# Mutating a nanobody against AdhR

The target is the HTH-type transcriptional regulator AdhR, from Bacillota: MKYTIKEVSEKTGISPYTLRFYEKKGILPNIERDVHGVRMFDDDHIIWIEMVQALRSTNLPLLEIKQYLELYNEGNKTLQQRKVMLTHQKFEVEKQISCLMKALERINYKLALIDVQENKYEKMP

The starting binder is a 115-residue nanobody (VHH): QLQLVESGGGLVQAGGSMRLSCAASRNIGFSLTGWHRQAPGKQRELVAKILEGSTDYADSVKGRFTISRDNTKNTVYLQMNSLKVEDTAVYYCAALSQGGTVLYWGQGTQVTVSS

Here is the predicted structure of the unmutated complex.
């Protein structure tokens, strides 16, 4: 089954602009064109696009997603290398969570100070 | 051509149990998979979905149905317990996009719950 870029976009929910960008960056490889130069996608491309989107949800940078999928395509011999990549990303995401939690604590503290100032003002006419 | 093949449907008495299976004709990686059903005269509705261990269920089946995946067999299961007559429907396996749209449908398997 062959699909146009519009059909792939409707099927996956990913804009045609993003699909063309993935092709340009080599993230989405081996897209053939018909005699009129129109892109032809197949089911393997749909599956590949969904793998890209799943890896995007881990906050991996696009270059690392490309590297990961290249390793994935080589089969189980790269399984440990892919595990190392995801383990590193887990650590990076944990750091971001810690930073955001600290930011939230600072916001809560400032809000508490404002509440104290408002209560002092209202109780002391 | 990618195909999803359901199995395990049939006739069961109310209160009984049944397990449906869905196998992909080739490795589809770690795509989101779901079960939908269509009762006579009604529209197709999502029953359960699974992504990497995260599950979600329609309210009508929570606590009675369990979706699970065997990644070594590229197969998704729907365990249906405490079946009711209103669970009677054609059950469809679906491969879903990360955004929840249906990429591919199975052909469906009939589940009939008799009183």
């Amino acid at each position: 089954m062959k699909y146009t870029i519009k059909e792939v976009s409707e099927k996956t929910g990913i804009s045609p602009y993003t699909l063309r960008f993935y092709e340009k960056k080599g993230i989405l490889p081996n897209i053939e064109r018909d005699v009129h130069g129109v892109r032809m996608f197949d089911d393997d491309h749909i599956i590949w696009i969904e793998m890209v989107q799943a890896l995007r949800s881990t906050n991996l940078p696009l270059l690392e997603i490309k590297q990961y999928l290249e390793l994935y395509n080589e089969g189980n011999k790269t399984l440990q290398q892919r595990k190392v990549m995801l383990t590193h990303q887990k650590f990076e995401v944990e750091k971001q969570i810690s930073c955001l939690m600290k930011a939230l604590e600072r916001i809560n503290y400032k809000l508490a100070l404002i509440d104290v100032q408002e209560n002092k003002y209202e109780k002391m006419p | 051509q990618l195909q999803l093949v359901e199995s395990g449907g049939g006739l069961v008495q109310a209160g009984g149990s049944m397990r449906l299976s869905c196998a992909a004709s080739r490795n589809i990686g770690f795509s989101l998979t779901g079960w939908h059903r269509q009762a006579p005269g009604k529209q197709r509705e999502l029953v359960a979905k699974i992504l990497e261990g995260s599950t979600d269920y329609a309210d009508s089946v929570k606590g009675r149905f369990t979706i699970s995946r065997d990644n070594t067999k590229n197969t998704v299961y729907l365990q249906m317990n405490s079946l009711k007559v209103e669970d009677t429907a054609v059950y469809y396996c679906a491969a879903l996009s990360q955004g929840g749209t249906v990429l591919y449908w199975g052909q469906g398997t009939q589940v009939t719950v008799s009183s």

The site is mostly helical. From the binder's CDR1, R26 forms a salt bridge with target D44 and F30 rests on target M51. CDR3 reaches across target K11, D43, I46, E50, Q53 and A54. Both chains are numbered sequentially, with no antibody numbering scheme.

All structures and binding outcomes here come from prediction, not measurement. Each design is compared with the parent sequence, meaning the best one so far.

## Design 1

Do G29->I, T101->Y and L103->E leave predicted affinity intact? No, it drops sharply, and no reliable pose emerges. In the parent's CDR3, T101 and L103 hydrogen-bond to target K11, and L103 also lies against target I46 and E50. A glutamate there may be repelled by E50, though the other mutations could also contribute.

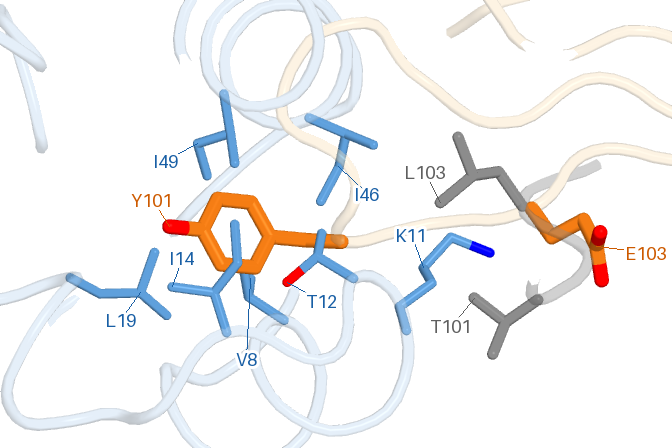
L103->E and T101->Y are overlaid on the parent pose near target K11, T12 and I46, with old side chains gray, new ones orange and target residues blue. Throughout, dashed lines are the polar contacts of just the one model drawn; the discussion ignores those that don't recur across predictions.

## Design 2

Does the L51->R, Q98->F, T101->Y variant outperform the parent sequence? No, it is predicted to bind far worse and cannot be placed confidently. Binder L51 has no stable target contact, while Q98 and T101 hydrogen-bond to target E50 and K11, respectively. Two aromatic rings may crowd this polar stretch.

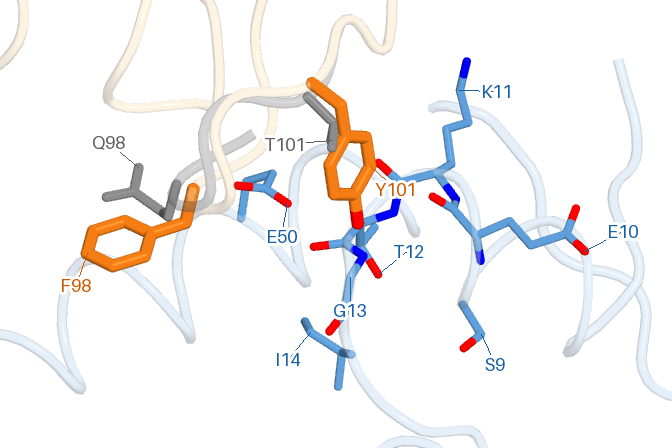
T101->Y and Q98->F are overlaid on the parent pose near target K11, T12 and E50.

## Design 3

What is the net effect of G99->Q? A gain in predicted binding, making this the parent sequence. The CDR3 glycine has no lasting contact, whereas glutamine touches target G13 and hydrogen-bonds to its backbone. Lacking a side chain, G13 plausibly offers easy access to a polar partner. Binder F30 also gains target L55 and L69, and binder Q1 gains target M1.

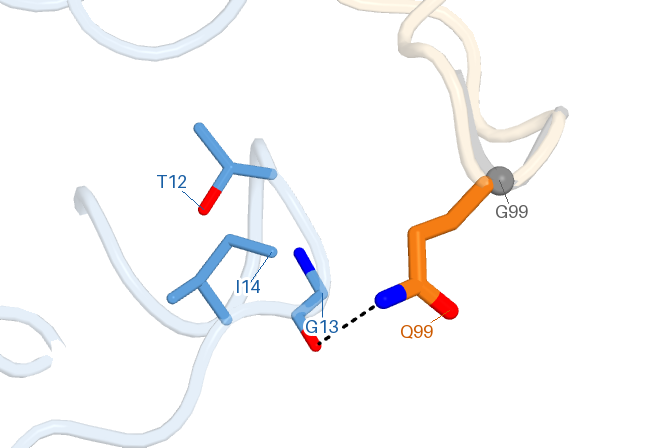
G99->Q is shown beside target T12, G13 and I14.

## Design 4

Is affinity intact after N27->V, I28->L and Y104->V? No, predicted affinity falls steeply, with no dependable pose. Binder N27 and I28 only graze the target, but Y104 lies against target K11 and hydrogen-bonds to target D43. Valine has neither that reach nor a hydroxyl, making it the likeliest cause.

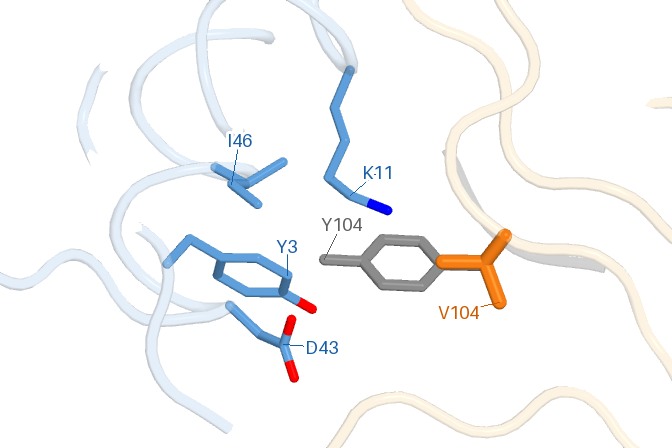
Y104->V is overlaid on the parent pose near target K11, D43 and I46.

## Design 5

Does the L51->R, Q98->Y, Q99->N variant beat the parent sequence? No, it underperforms in predicted binding. Binder Y98 keeps the glutamine's contacts and adds a hydrogen bond to target S57, while N99 bonds to the backbone of target T12 and G13. Binder R51 finds no steady partner. Lost contacts with target M1, D43 and L69 may outweigh the extra bonds.

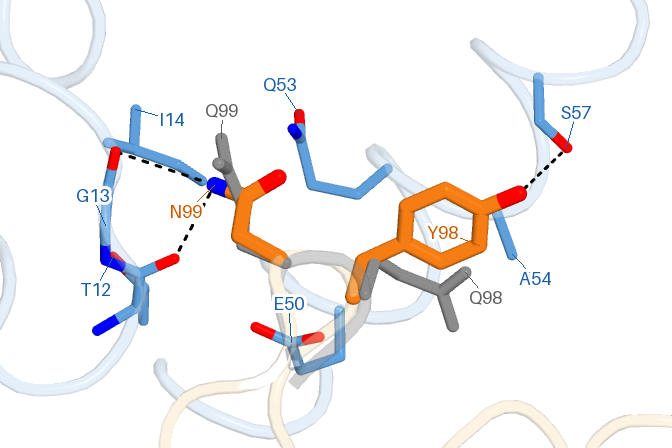
Q98->Y and Q99->N are shown with target T12, G13, E50 and S57.

## Design 6

What is the net effect of N27->Y, S97->H and Y104->N? A large loss in predicted binding, leaving the pose uncertain. In the parent, S97 sits against target T12, where histidine may be too bulky. Asparagine may also be too short to replace the bond from Y104 to target D43.

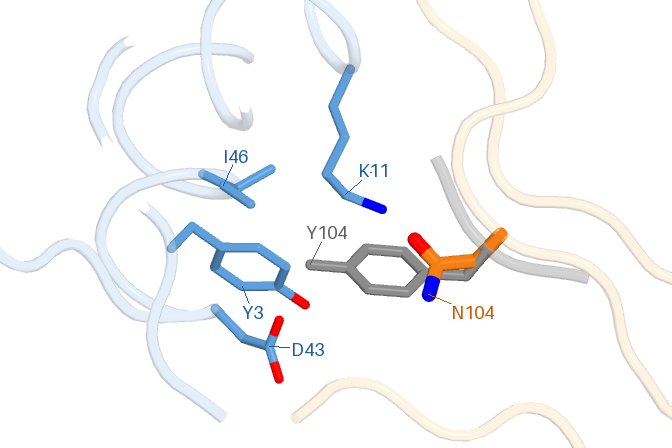
Y104->N is overlaid on the parent pose near target K11 and D43.

## Design 7

Does E52->F leave affinity intact? No, computed affinity drops greatly, and no convincing complex forms. The mutation swaps a charge in CDR2 for a hydrophobic ring. Binder E52 has no steady target contact, so the contacts do not explain this result.

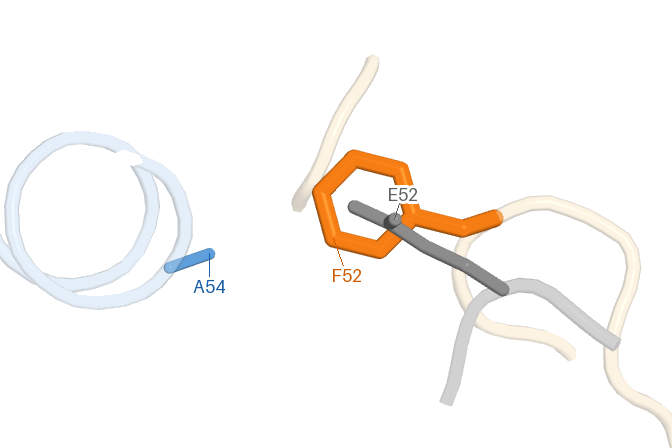
E52->F is shown with target A54.

## Design 8

Does the F30->W, Q99->T, L103->H variant outperform the parent sequence? No, its modelled binding is far weaker and its placement unreliable. Binder F30 nestles among target M51, A54, L55, L69 and Y72, where tryptophan may not fit. Threonine may also fall short of target G13, and histidine makes the leucine's position beside target I46 more polar.

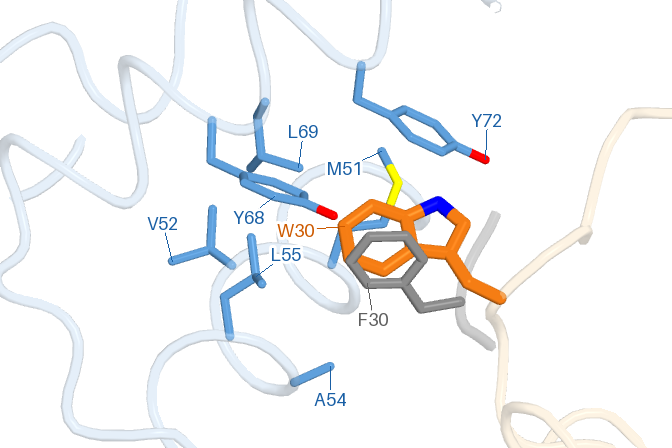
F30->W is overlaid on the parent pose among target M51, L55, L69 and Y72.

## Design 9

What do F30->L, S31->R and Q99->Y do to binding overall? They bring a large predicted loss, with no trustworthy pose. Leucine may cover the hydrophobic patch around target M51 less fully, and tyrosine may break the bond to target G13. Binder S31 only brushes target E50, and offering an opposite charge there does not rescue the combination.

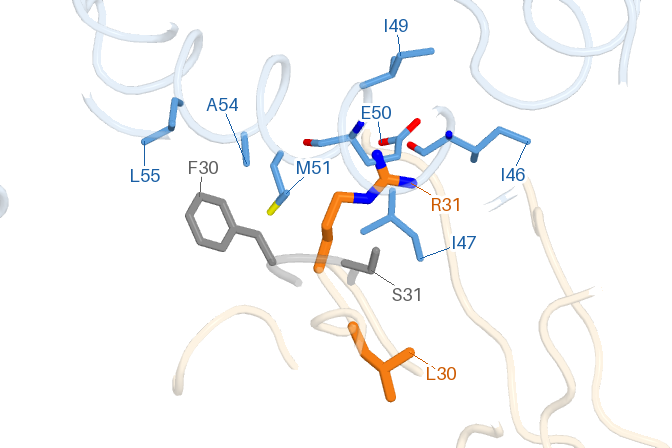
F30->L and S31->R are overlaid on the parent pose near target I47, E50 and M51.

## Design 10

Do S31->L, Q98->S and T101->R leave affinity unchanged? No, predicted affinity actually increases, and all three are carried forward. Binder L31 now presses against target E50. S98 keeps its backbone bond to E50 and adds hydrogen bonds to target E50 and Q53, suggesting that a short hydroxyl side chain fits well here. Binder R101 bonds to the backbone of target E10 instead of K11 and lies along T12 and G13.

Elsewhere, binder F30 gains target I47 and E50, and S97 bonds to the target T12 backbone, while binder Q1 and L2 release target M1 and D43. No one mutation can take the credit.

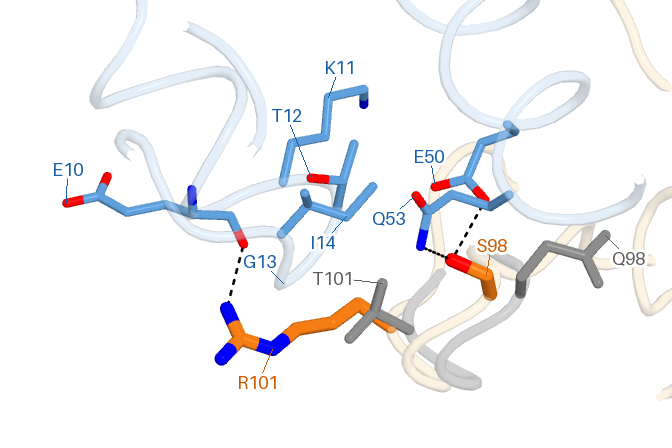
Q98->S and T101->R are shown with target E10, T12, G13, E50 and Q53.

## Design 11

Does the L32->G, T33->M, L51->R variant outperform the parent sequence? Yes, it is predicted to bind better and becomes the new parent. None of these CDR1 and CDR2 positions steadily touches the target before or after, and binder F30 loses target A54. The contacts do not explain the gain, though an effect on loop shape is possible.

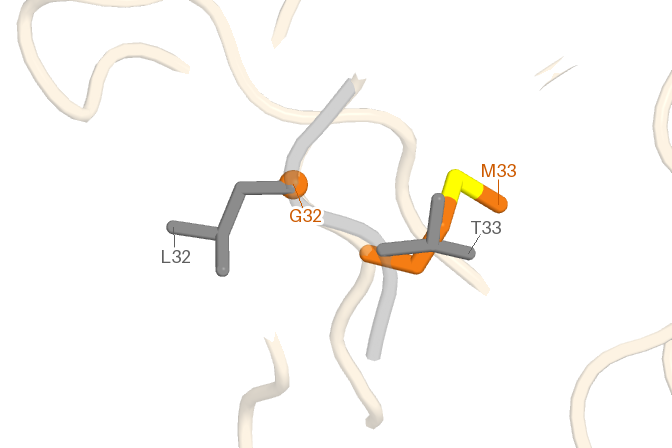
L32->G and T33->M are shown with no target residue close enough to draw.

## Design 12

What is the net effect of R26->I, S97->Y and R101->Q? A heavy loss in computed binding, with no reliable pose. Isoleucine cannot keep the salt bridge to target D44, tyrosine may crowd target T12, and glutamine may miss the target E10 backbone. Removing two positive charges also seems ill suited to this acidic site.

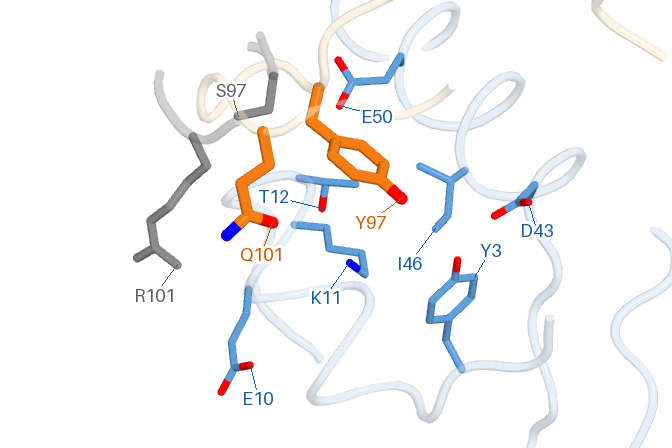
S97->Y and R101->Q are shown near target E10, K11, T12 and E50.

## Design 13

Does S98->R preserve affinity? No, predicted affinity drops. Arginine retains the backbone bond to target E50 and touches target Q53 and A54, but the serine's additional bonds to E50 and Q53 disappear. Binder R101 also loses target T12. Hydrogen-bond geometry appears to matter more here than opposite charge.

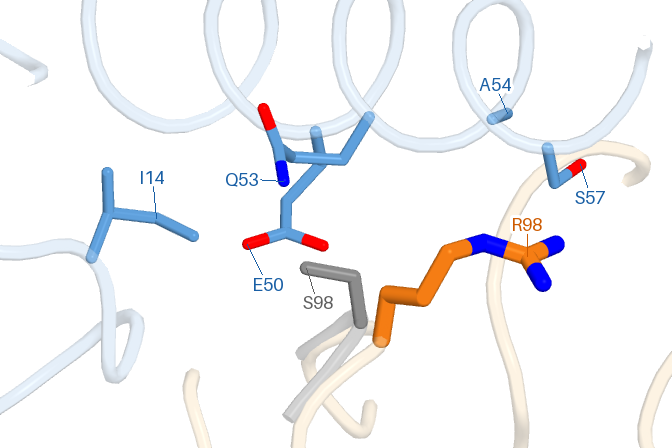
S98->R is shown with target E50, Q53 and A54.

## Design 14

Does the N27->K, S97->R, Y104->W variant beat the parent sequence? No, it is predicted to bind far worse, and the pose shifts. Binder K27 only grazes the target, while R97 bonds to the backbone of target E10 and K11 instead of T12. W104 adds target I46 and I47 but loses the hydrogen bond to D43.

The larger side chains may displace other anchors, since binder F30 loses target I47 and E50, and S98 loses its bond to target Q53.

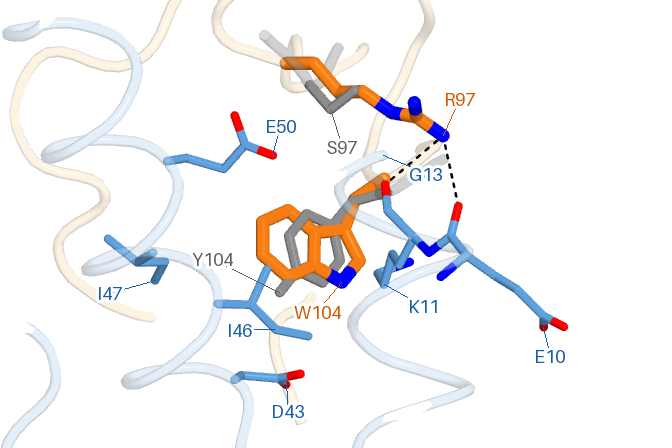
Y104->W and S97->R are shown with target E10, K11, D43, I46 and E50.

## Design 15

What is the net effect of F30->M, L31->Y and L103->D? A large predicted loss in binding, without a credible pose. All three original side chains are hydrophobic and touch target E50. Aspartate at 103 may repel it, as proposed for glutamate in design 1, but neither acid is tested alone.

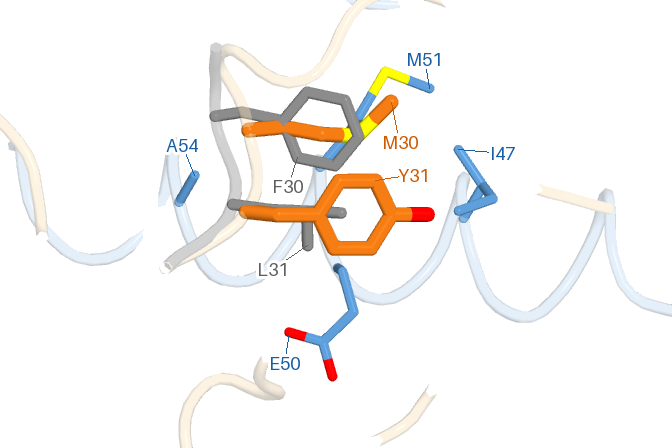
F30->M and L31->Y are overlaid on the parent pose near target I47, E50 and M51.

## Design 16

Do S97->A, S98->H and Q99->H leave affinity intact? No, modelled affinity drops. Binder A97 loses the bond to target T12, and H98 keeps only its backbone bond to target E50 and contact with Q53. H99 still touches target T12 and G13. The missing hydroxyls are plausible causes, along with the lost backbone bond from binder L103 to target K11.

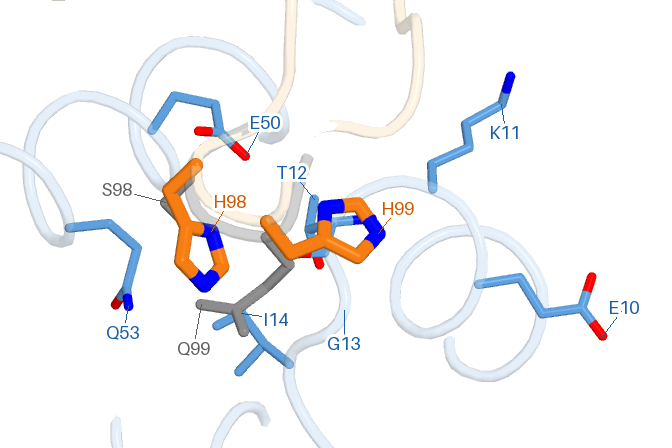
S98->H and Q99->H are shown with target T12, G13, E50 and Q53.

## Design 17

Does the Y104->K variant outperform the parent sequence? No, it underperforms in predicted binding. Tyrosine lies against target K11 and hydrogen-bonds to target D43, whereas lysine holds no steady contact. Although lysine could pair with D43, its flexibility and the like charge of K11 may prevent that.

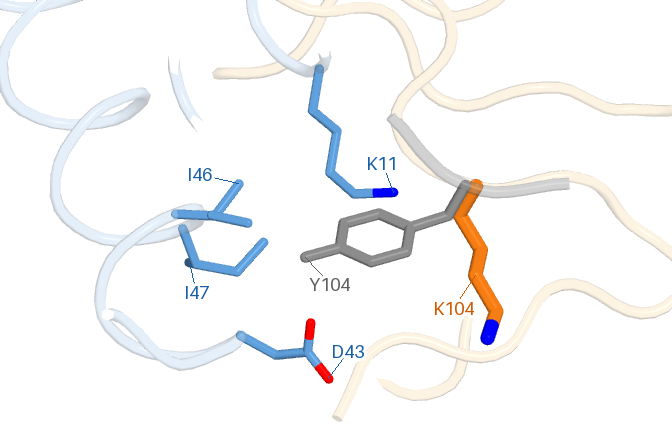
Y104->K is shown with target K11, D43, I46 and I47.

## The resulting binder

Design 11 is the best overall, with a confident modelled interface and far better predicted binding than the start. It carries S31->L, L32->G, T33->M, L51->R, Q98->S, G99->Q and T101->R.

Its sequence is: QLQLVESGGGLVQAGGSMRLSCAASRNIGFLGMGWHRQAPGKQRELVAKIREGSTDYADSVKGRFTISRDNTKNTVYLQMNSLKVEDTAVYYCAALSSQGRVLYWGQGTQVTVSS

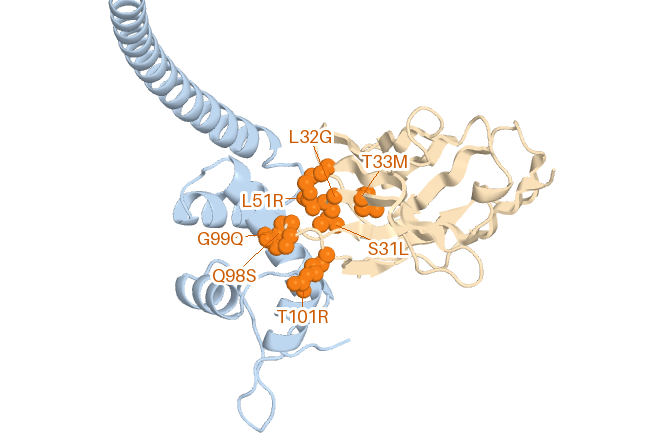
The whole final complex shows the target in pale blue and the binder in pale orange, with side chains that differ from the start as orange spheres.

## What does AdhR want from a binder?

The predictions favor a CDR3 that hydrogen-bonds to the target backbone around E10 to G13 and to target E50 and Q53. That means small serines at binder 97 and 98, with longer polar side chains at Q99 and R101. They also favor binder F30, L31 and L103 for packing around target E50, Y104 against target K11 and D43, and R26 paired with target D44. Single mutations support Q99, S98 and Y104, while the other preferences rest on combined changes.

The predictions disfavor bulky residues at binder 97 and 98, acids at 103, replacements for F30 or Y104, and phenylalanine at 52, despite that position's lack of steady contact. A nearby target acid is not reason enough to add a positive charge, as both R98 and K104 lower predicted binding.